# Reading a minibinder interface on a DUF402 protein

The starting design is a 65-residue minibinder with three helices, set against a DUF402 domain-containing protein from Chloroflexota.

Target sequence: MTDFTVYKCDHEGHVVWQYDGVVLERGAHFVCLQATFNGRESDAGFVTFRKGDVFTEWFYTDRWYNVFRIEDGQNRQLKGWYCNITRPAVIEPASVRADDLALDVFVQPDGTVILLDEDEFDALDLPAADYQQAQHAVEAIRQRVTRRTAPFQDIQRP

Starting design: MSLRFIFILFLNFVASDDVSDDDLDEVEDMFEDFLEEVKDVDTKRRYKELREFLRKAYEFLKRKR

Modelled complex:
Amino acid sequence: MTDFTVYKCDHEGHVVWQYDGVVLERGAHFVCLQATFNGRESDAGFVTFRKGDVFTEWFYTDRWYNVFRIEDGQNRQLKGWYCNITRPAVIEPASVRADDLALDVFVQPDGTVILLDEDEFDALDLPAADYQQAQHAVEAIRQRVTRRTAPFQDIQRP
Amino acid sequence: MSLRFIFILFLNFVASDDVSDDDLDEVEDMFEDFLEEVKDVDTKRRYKELREFLRKAYEFLKRKR
Repeated sequence: MTDFTVYKCDHEGHVVWQYDGVVLERGAHFVCLQATFNGRESDAGFVTFRKGDVFTEWFYTDRWYNVFRIEDGQNRQLKGWYCNITRPAVIEPASVRADDLALDVFVQPDGTVILLDEDEFDALDLPAADYQQAQHAVEAIRQRVTRRTAPFQDIQRP
Repeated sequence: MSLRFIFILFLNFVASDDVSDDDLDEVEDMFEDFLEEVKDVDTKRRYKELREFLRKAYEFLKRKR
């Protein structure tokens, strides 16, 4: 039974999409969910999703991003971490929401960091404070990847 | 979050509604047409257009009886 809802909001706070996940863990500043990809094989460009793939998802109230760790559902191989740059999440007893700022970071299993949709992010004309927080979030992700700190502990050295 | 990633999440959601592969193929074609329509649209409006697209795609999927 899934009883926890994720609300995906645009940069103005409007809900664009929602889905359910299973709560694995809650901390003082985060919720961790698990969800399974049930759709047809889909190529997102930076990663291919297959039916059965497992998403472990961290939403943070004190970071300007969330993280989706993606594992192949059949062989459990790590595919990487998809990090959505957002305003800090708002966590409620049965739901979480965060405002998407268009910018995304993909971390490959070996720790290679790929910045996605930078043109789209620049075109939003966000308030300067939000723009700076988003840039700090990218740098914070890079630092955690280098240090292999949560949730990037599973980086696979060459 | 890219428009394509949100669409992939939408497809994941509708896959649990026993939608046919032919209907999913049509929605994917509709999405590619949508991407072409919005490539020059103001970025602030892209999410509004995406919400409307997803609503229409869902209505299309429900029209089959």

The binder's first helix lies across target strands, with Phe5, Ile8, Phe10 and Phe13 against a largely aromatic surface. Just before that helix, the backbone of binder Met1 hydrogen-bonds to target Asp100, Ala102 and Asp104. The second helix offers Asp21, Asp25 and Glu28 to target Arg40, while the third rests near target Asp10, Val16 and Leu124.

Every structure here, like every gain, loss or tie, is a computational estimate rather than a measurement. Each mutant is built from the working design, the best so far, and compared with it.

## 1. F5I and L24Q

With F5I and L24Q, the binder is predicted to rank alongside the working design. Binder Phe5 lies against target Phe49, Phe68 and Tyr82; isoleucine keeps Tyr82 and trades the others for Ala44 and Phe46. Binder Gln24 only grazes target Arg40, which the leucine leans on. New packing by binder Ile6 and Leu9 on target Trp17 may offset the losses. Neither mutation is kept.

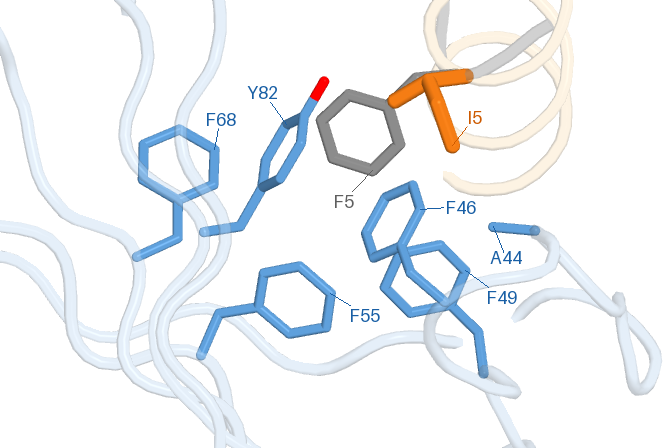
F5I among target Phe46, Phe49, Phe68 and Tyr82, with the old side chain gray, the new one orange and target residues blue. Here and below, any dashes link polar atoms that lie close in one sampled model; the text counts only contacts that most of the models share.

## 2. M1H and E28W

For the M1H and E28W mutant, predicted binding stays about the same. Binder His1 holds none of the methionine's contacts, and Trp28 replaces a salt bridge to target Arg40 with packing. The pose shifts: binder Ser2 hydrogen-bonds to target Asp117, while Asn12 loses its hydrogen bonds to the target backbone. The new seating may compensate, but the working design stands.

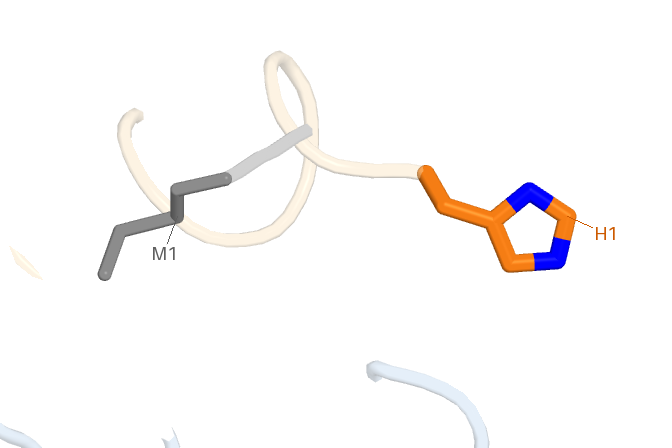
M1H, with the old binder laid onto the new pose and no target residue near enough to draw.

## 3. Y47L and L54M

Adding Y47L and L54M is expected to weaken binding. In the third helix, binder Tyr47 rests on target Asp10 and hydrogen-bonds to Asp100, whereas Leu54 just brushes target Val16 and Trp17. The mutant has no reliable pose, so its contacts cannot be read. Losing the tyrosine's ring and hydroxyl is a plausible cause, and the pair is dropped.

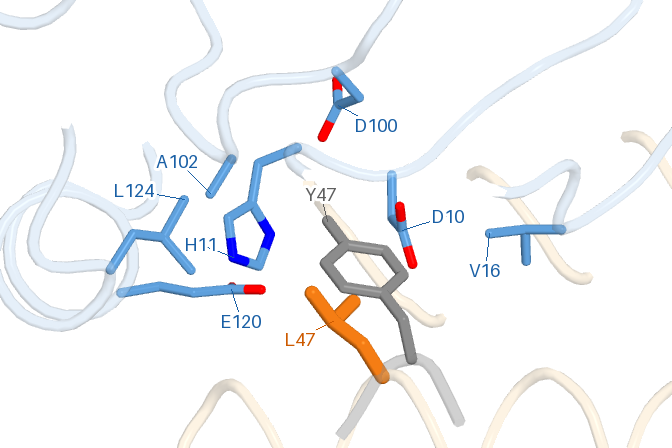
Y47L near target Asp10, Val16 and Asp100.

## 4. L9A and D21S

With L9A and D21S, the predicted ranking is level with the working design. Binder Ala9, though smaller, settles against target Trp17, which the leucine hardly reaches. Binder Ser21 gives up a salt bridge to target Arg40, perhaps affordably because Asp25 and Glu28 still supply negative charge. Neither mutation is retained.

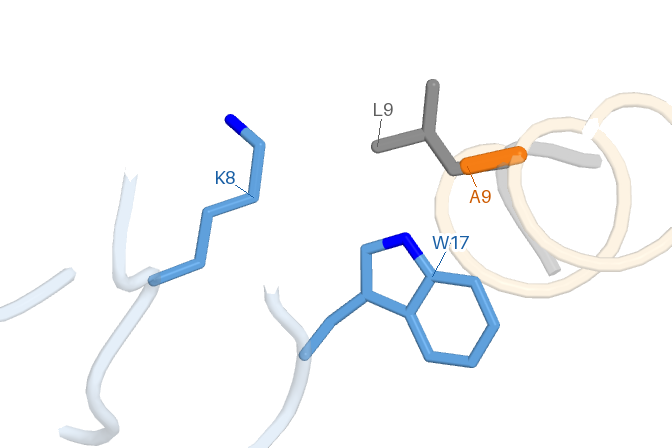
L9A beside target Lys8 and Trp17.

## 5. N12D and K44S

For the N12D and K44S mutant, modelled binding improves. Like the asparagine, binder Asp12 sits on target Phe37 and hydrogen-bonds to the backbone of Asn38 and Gly39. A carboxylate is a good acceptor for backbone NH groups, which may help here. Binder Ser44 gives up the lysine's contact with target Leu124 and lightly meets His11, while binder Met1, Arg4 and Ile6 gain packing. The credit cannot be divided, and both mutations enter the working design.

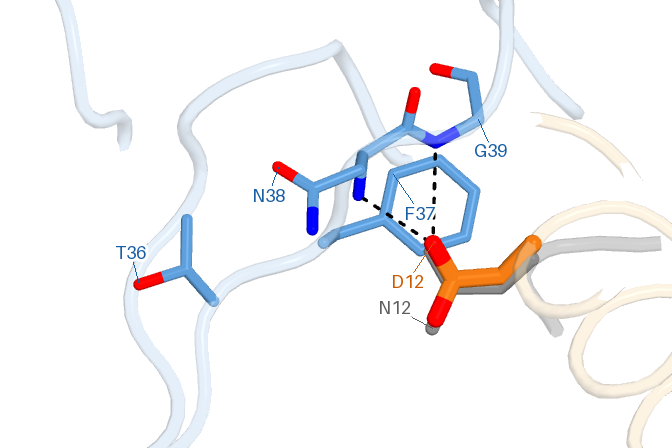
N12D beside target Phe37, Asn38 and Gly39.

## 6. F13Y and S44P

Adding F13Y and S44P should, by prediction, make binding weaker. Binder Tyr13 lies on target Trp17 as the phenylalanine does, and Pro44 makes fuller contact with target His11 than serine. These contacts do not explain the decline. Proline may strain the third helix, or the added hydroxyl may be poorly accommodated. Both are discarded.

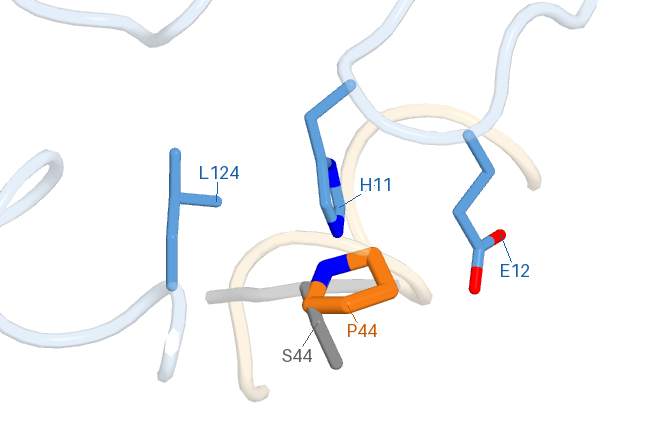
S44P near target His11, Glu12 and Leu124.

## 7. A15P and Y47F

With A15P and Y47F, the binder is predicted to rank far below the working design. Binder Pro15 loses the alanine's light touch on target Asn38 and Gly39. Binder Phe47 preserves the tyrosine's packing on target Asp10 and Val16, but Met1 and Ile6 lose contacts elsewhere. Proline may distort the loop after the first helix, although the missing hydroxyl could also matter. The pair is rejected.

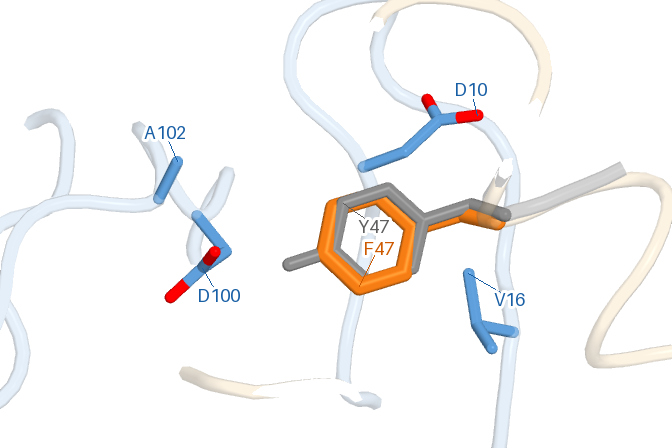
Y47F near target Asp10, Val16 and Asp100.

## 8. M1Y and E28W

For the M1Y and E28W mutant, computed binding deteriorates. Binder Tyr1 keeps target Lys8 and Asp100 and reaches Asn84, but its backbone hydrogen bond to Asp104 passes to binder Ser2. Binder Trp28 forfeits the salt bridge and only skims target Arg40. Because E28W also appears in the neutral second mutant, its effect may depend on the surrounding design. Neither mutation goes forward.

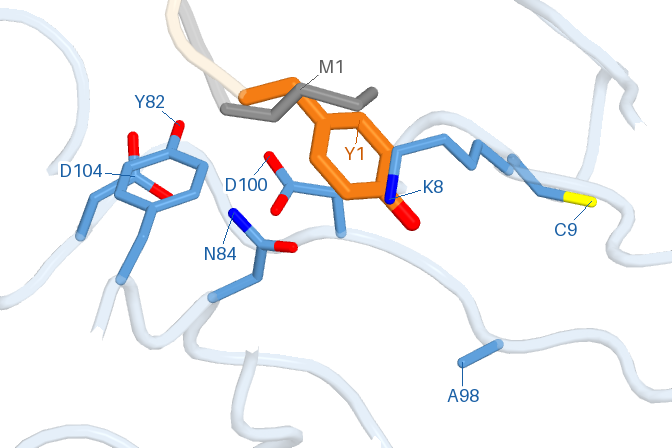
M1Y among target Lys8, Asn84, Asp100 and Asp104.

## 9. S44E and R51G

Adding S44E and R51G is expected to make binding much weaker. Binder Glu44 contacts target His11 but brings its negative charge close to target Glu12. Binder Gly51 loses the arginine's slight contact with target Val15 and Val16, and glycine tends to loosen helices. Repulsion and flexibility could both contribute, and the working design is unchanged.

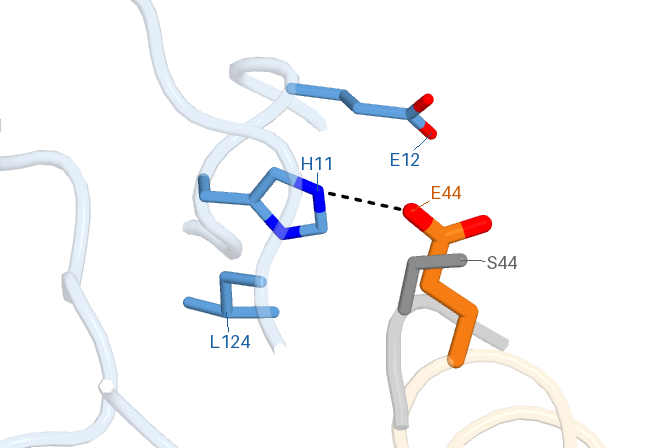
S44E near target His11 and Glu12.

## 10. A15L and E28Q

With A15L and E28Q, the predicted ranking falls far below the working design. Binder Leu15 presses on target Gly39, which alanine only grazes, and neutral Gln28 lets go of target Arg40. As with A15P, binder Met1 and Ile6 lose packing. This suggests that position 15 suits a small residue, though the lost salt bridge is another candidate. Both mutations are dropped.

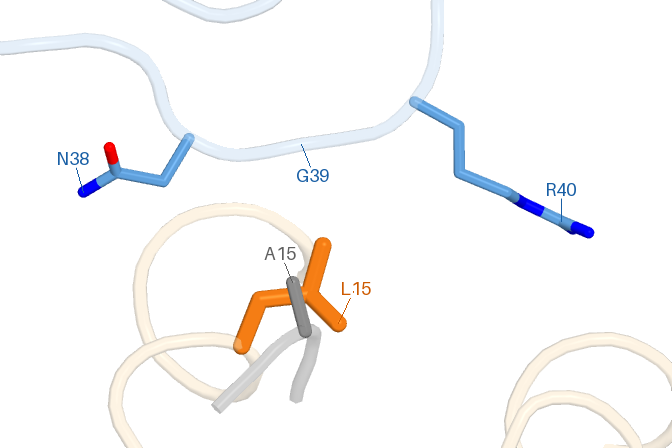
A15L beside target Asn38, Gly39 and Arg40.

## 11. F5W and I6D

For the F5W and I6D mutant, predicted binding deteriorates sharply. The pose shifts, with binder Trp5 leaving target Phe68, reaching Ala44 and Phe46, and hydrogen-bonding to Tyr82. Binder Ile6 packs on target Lys8, Val16 and Trp17; aspartate instead ends up near target Asp104, Asp117 and Glu120. Lost hydrophobic contact and crowded negative charges probably hurt, and the larger ring may too. Neither is kept.

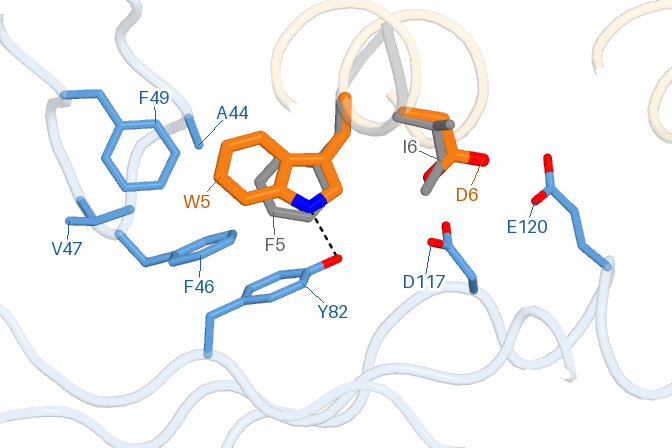
F5W and I6D near target Phe46, Phe49, Tyr82, Asp117 and Glu120, with the old binder laid onto the new pose.

## 12. T43L and S44T

Adding T43L and S44T is predicted to make binding tighter. Binder Leu43 keeps the threonine's contact with target Leu124 and offers it a larger, wholly nonpolar side chain. Binder Thr44 rests against target Glu12, where serine only brushes His11. A better hydrophobic match and packing without repulsion are reasonable explanations. Both mutations join the working design.

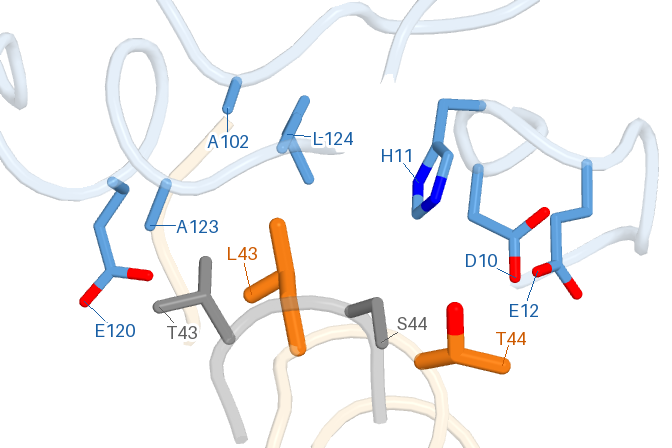
T43L and S44T near target His11, Glu12 and Leu124.

## 13. F10Y and Y47L

With F10Y and Y47L, the binder is computed to rank far below the working design. Binder Phe10 normally lies on target Trp17, and Tyr47 on target Asp10 and Val16, but this mutant cannot be placed with confidence. Both Y47L mutants share that problem, suggesting that leucine is a poor substitute for the ring. F10Y may add to the loss, and the pair is discarded.

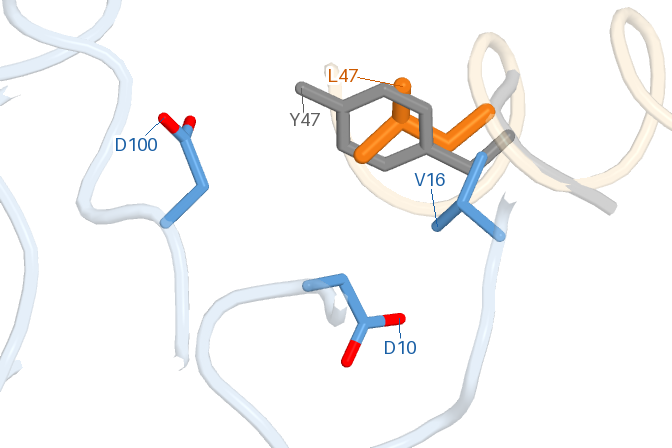
Y47L beside target Asp10, Val16 and Asp100.

## 14. D29E and R51Q

For the D29E and R51Q mutant, predicted binding improves. Binder Arg51 hydrogen-bonds to the backbone of target Val15 and leans on Val16; glutamine hydrogen-bonds to the backbone of both. Its amide can donate and accept, which suits an exposed stretch of backbone. Binder position 29 has no lasting target contact either way, but glutamate may stabilize the second helix. Both are carried into the working design.

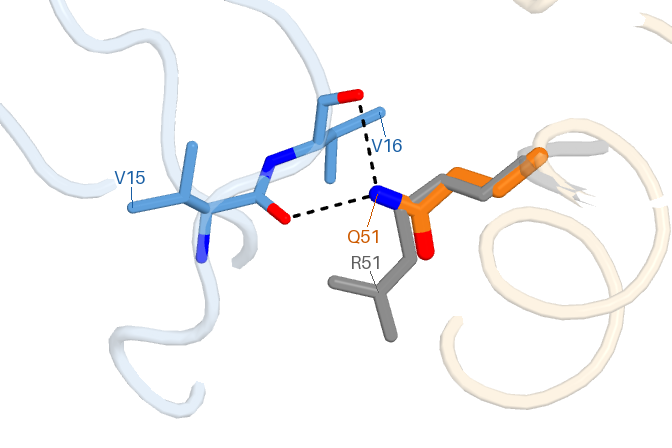
R51Q beside target Val15 and Val16.

## 15. L9M and T44S

Adding L9M and T44S is expected to leave binding about the same. Binder Met9 extends the leucine's contact with target Trp17 to Lys8 and Tyr19. Binder Ser44 hydrogen-bonds to target Glu12 in place of the threonine's packing. Binder Met1 and Ile6 lose some contact, so gains and losses may cancel. The working design stands.

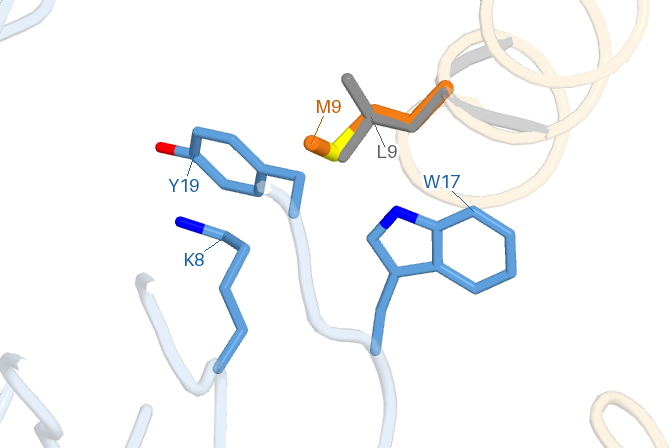
L9M beside target Lys8, Trp17 and Tyr19.

## 16. S2G and L9M

With S2G and L9M, the binder is predicted to rank below the working design. Binder Gly2 retains only a faint contact with target Asp117, losing Tyr82 and Asp104, and Met1 loses its backbone hydrogen bond to target Ala102. Binder Met9 now meets target Phe49, Phe55 and Tyr82 instead of Trp17. Since the previous mutant tolerates L9M, a glycine-loosened N-terminus is the likelier cause. Neither is retained.

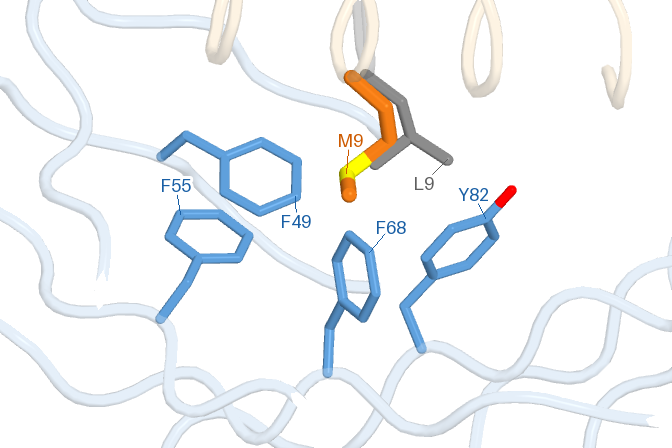
L9M near target Phe49, Phe55 and Tyr82, with the old binder laid onto the new pose.

## 17. T44S and L54F

For the T44S and L54F mutant, modelled binding deteriorates greatly. Binder Ser44 again hydrogen-bonds to target Glu12, and Phe54 sits on target Trp17 as the leucine does. Binder Ile6 and Ala15 lose packing. T44S is tolerated in mutant 15, so suspicion falls on the bulkier phenylalanine, which may crowd the binder residues around the tryptophan. The pair is rejected.

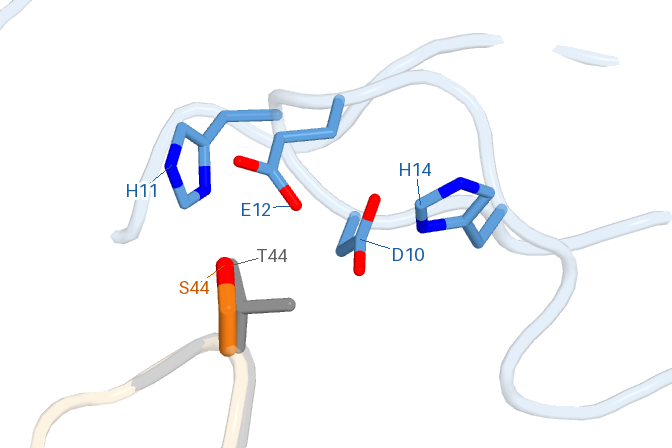
T44S near target Asp10, His11, Glu12 and His14.

## What this target wants

The best design overall is mutant 14, carrying N12D, D29E, T43L, K44T and R51Q. It is predicted to bind far better than the start, with a confidently modelled interface.

Final design: MSLRFIFILFLDFVASDDVSDDDLDEVEEMFEDFLEEVKDVDLTRRYKELQEFLRKAYEFLKRKR

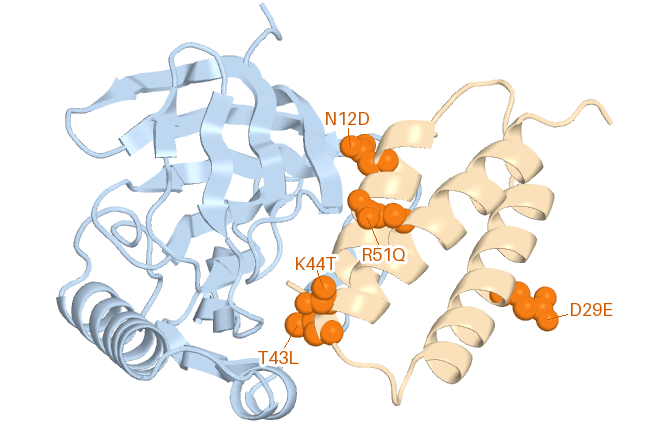
The whole final complex, with the target pale blue, the binder pale orange and side chains that differ from the start as orange spheres.

Because mutations come in pairs, preferences at single positions remain inferences. The predictions favor a hydrophobic first helix, with binder Phe5 and Ile8 on the target's aromatic patch around Phe49. Binder Ile6, Leu9, Phe10 and Phe13, joined by Leu54, cover target Trp17, and position 9 tolerates some variation.

Around this core, they favor hydrogen bonds to the target backbone: binder Asp12 to Asn38 and Gly39, and binder Gln51 to Val15 and Val16. The binder's own backbone at Met1 engages target Asp100, Ala102 and Asp104. Acidic side chains on the second helix complement target Arg40, though not every one seems essential. On the third helix, the favored set is leucine at 43 against target Leu124, a small, uncharged hydroxyl side chain at 44, and tyrosine at 47.

The predictions argue against negative charge at binder positions 6 and 44, glycine at 2 or 51, proline at 15 or 44, leucine at 47, and extra bulk at 15 or 54.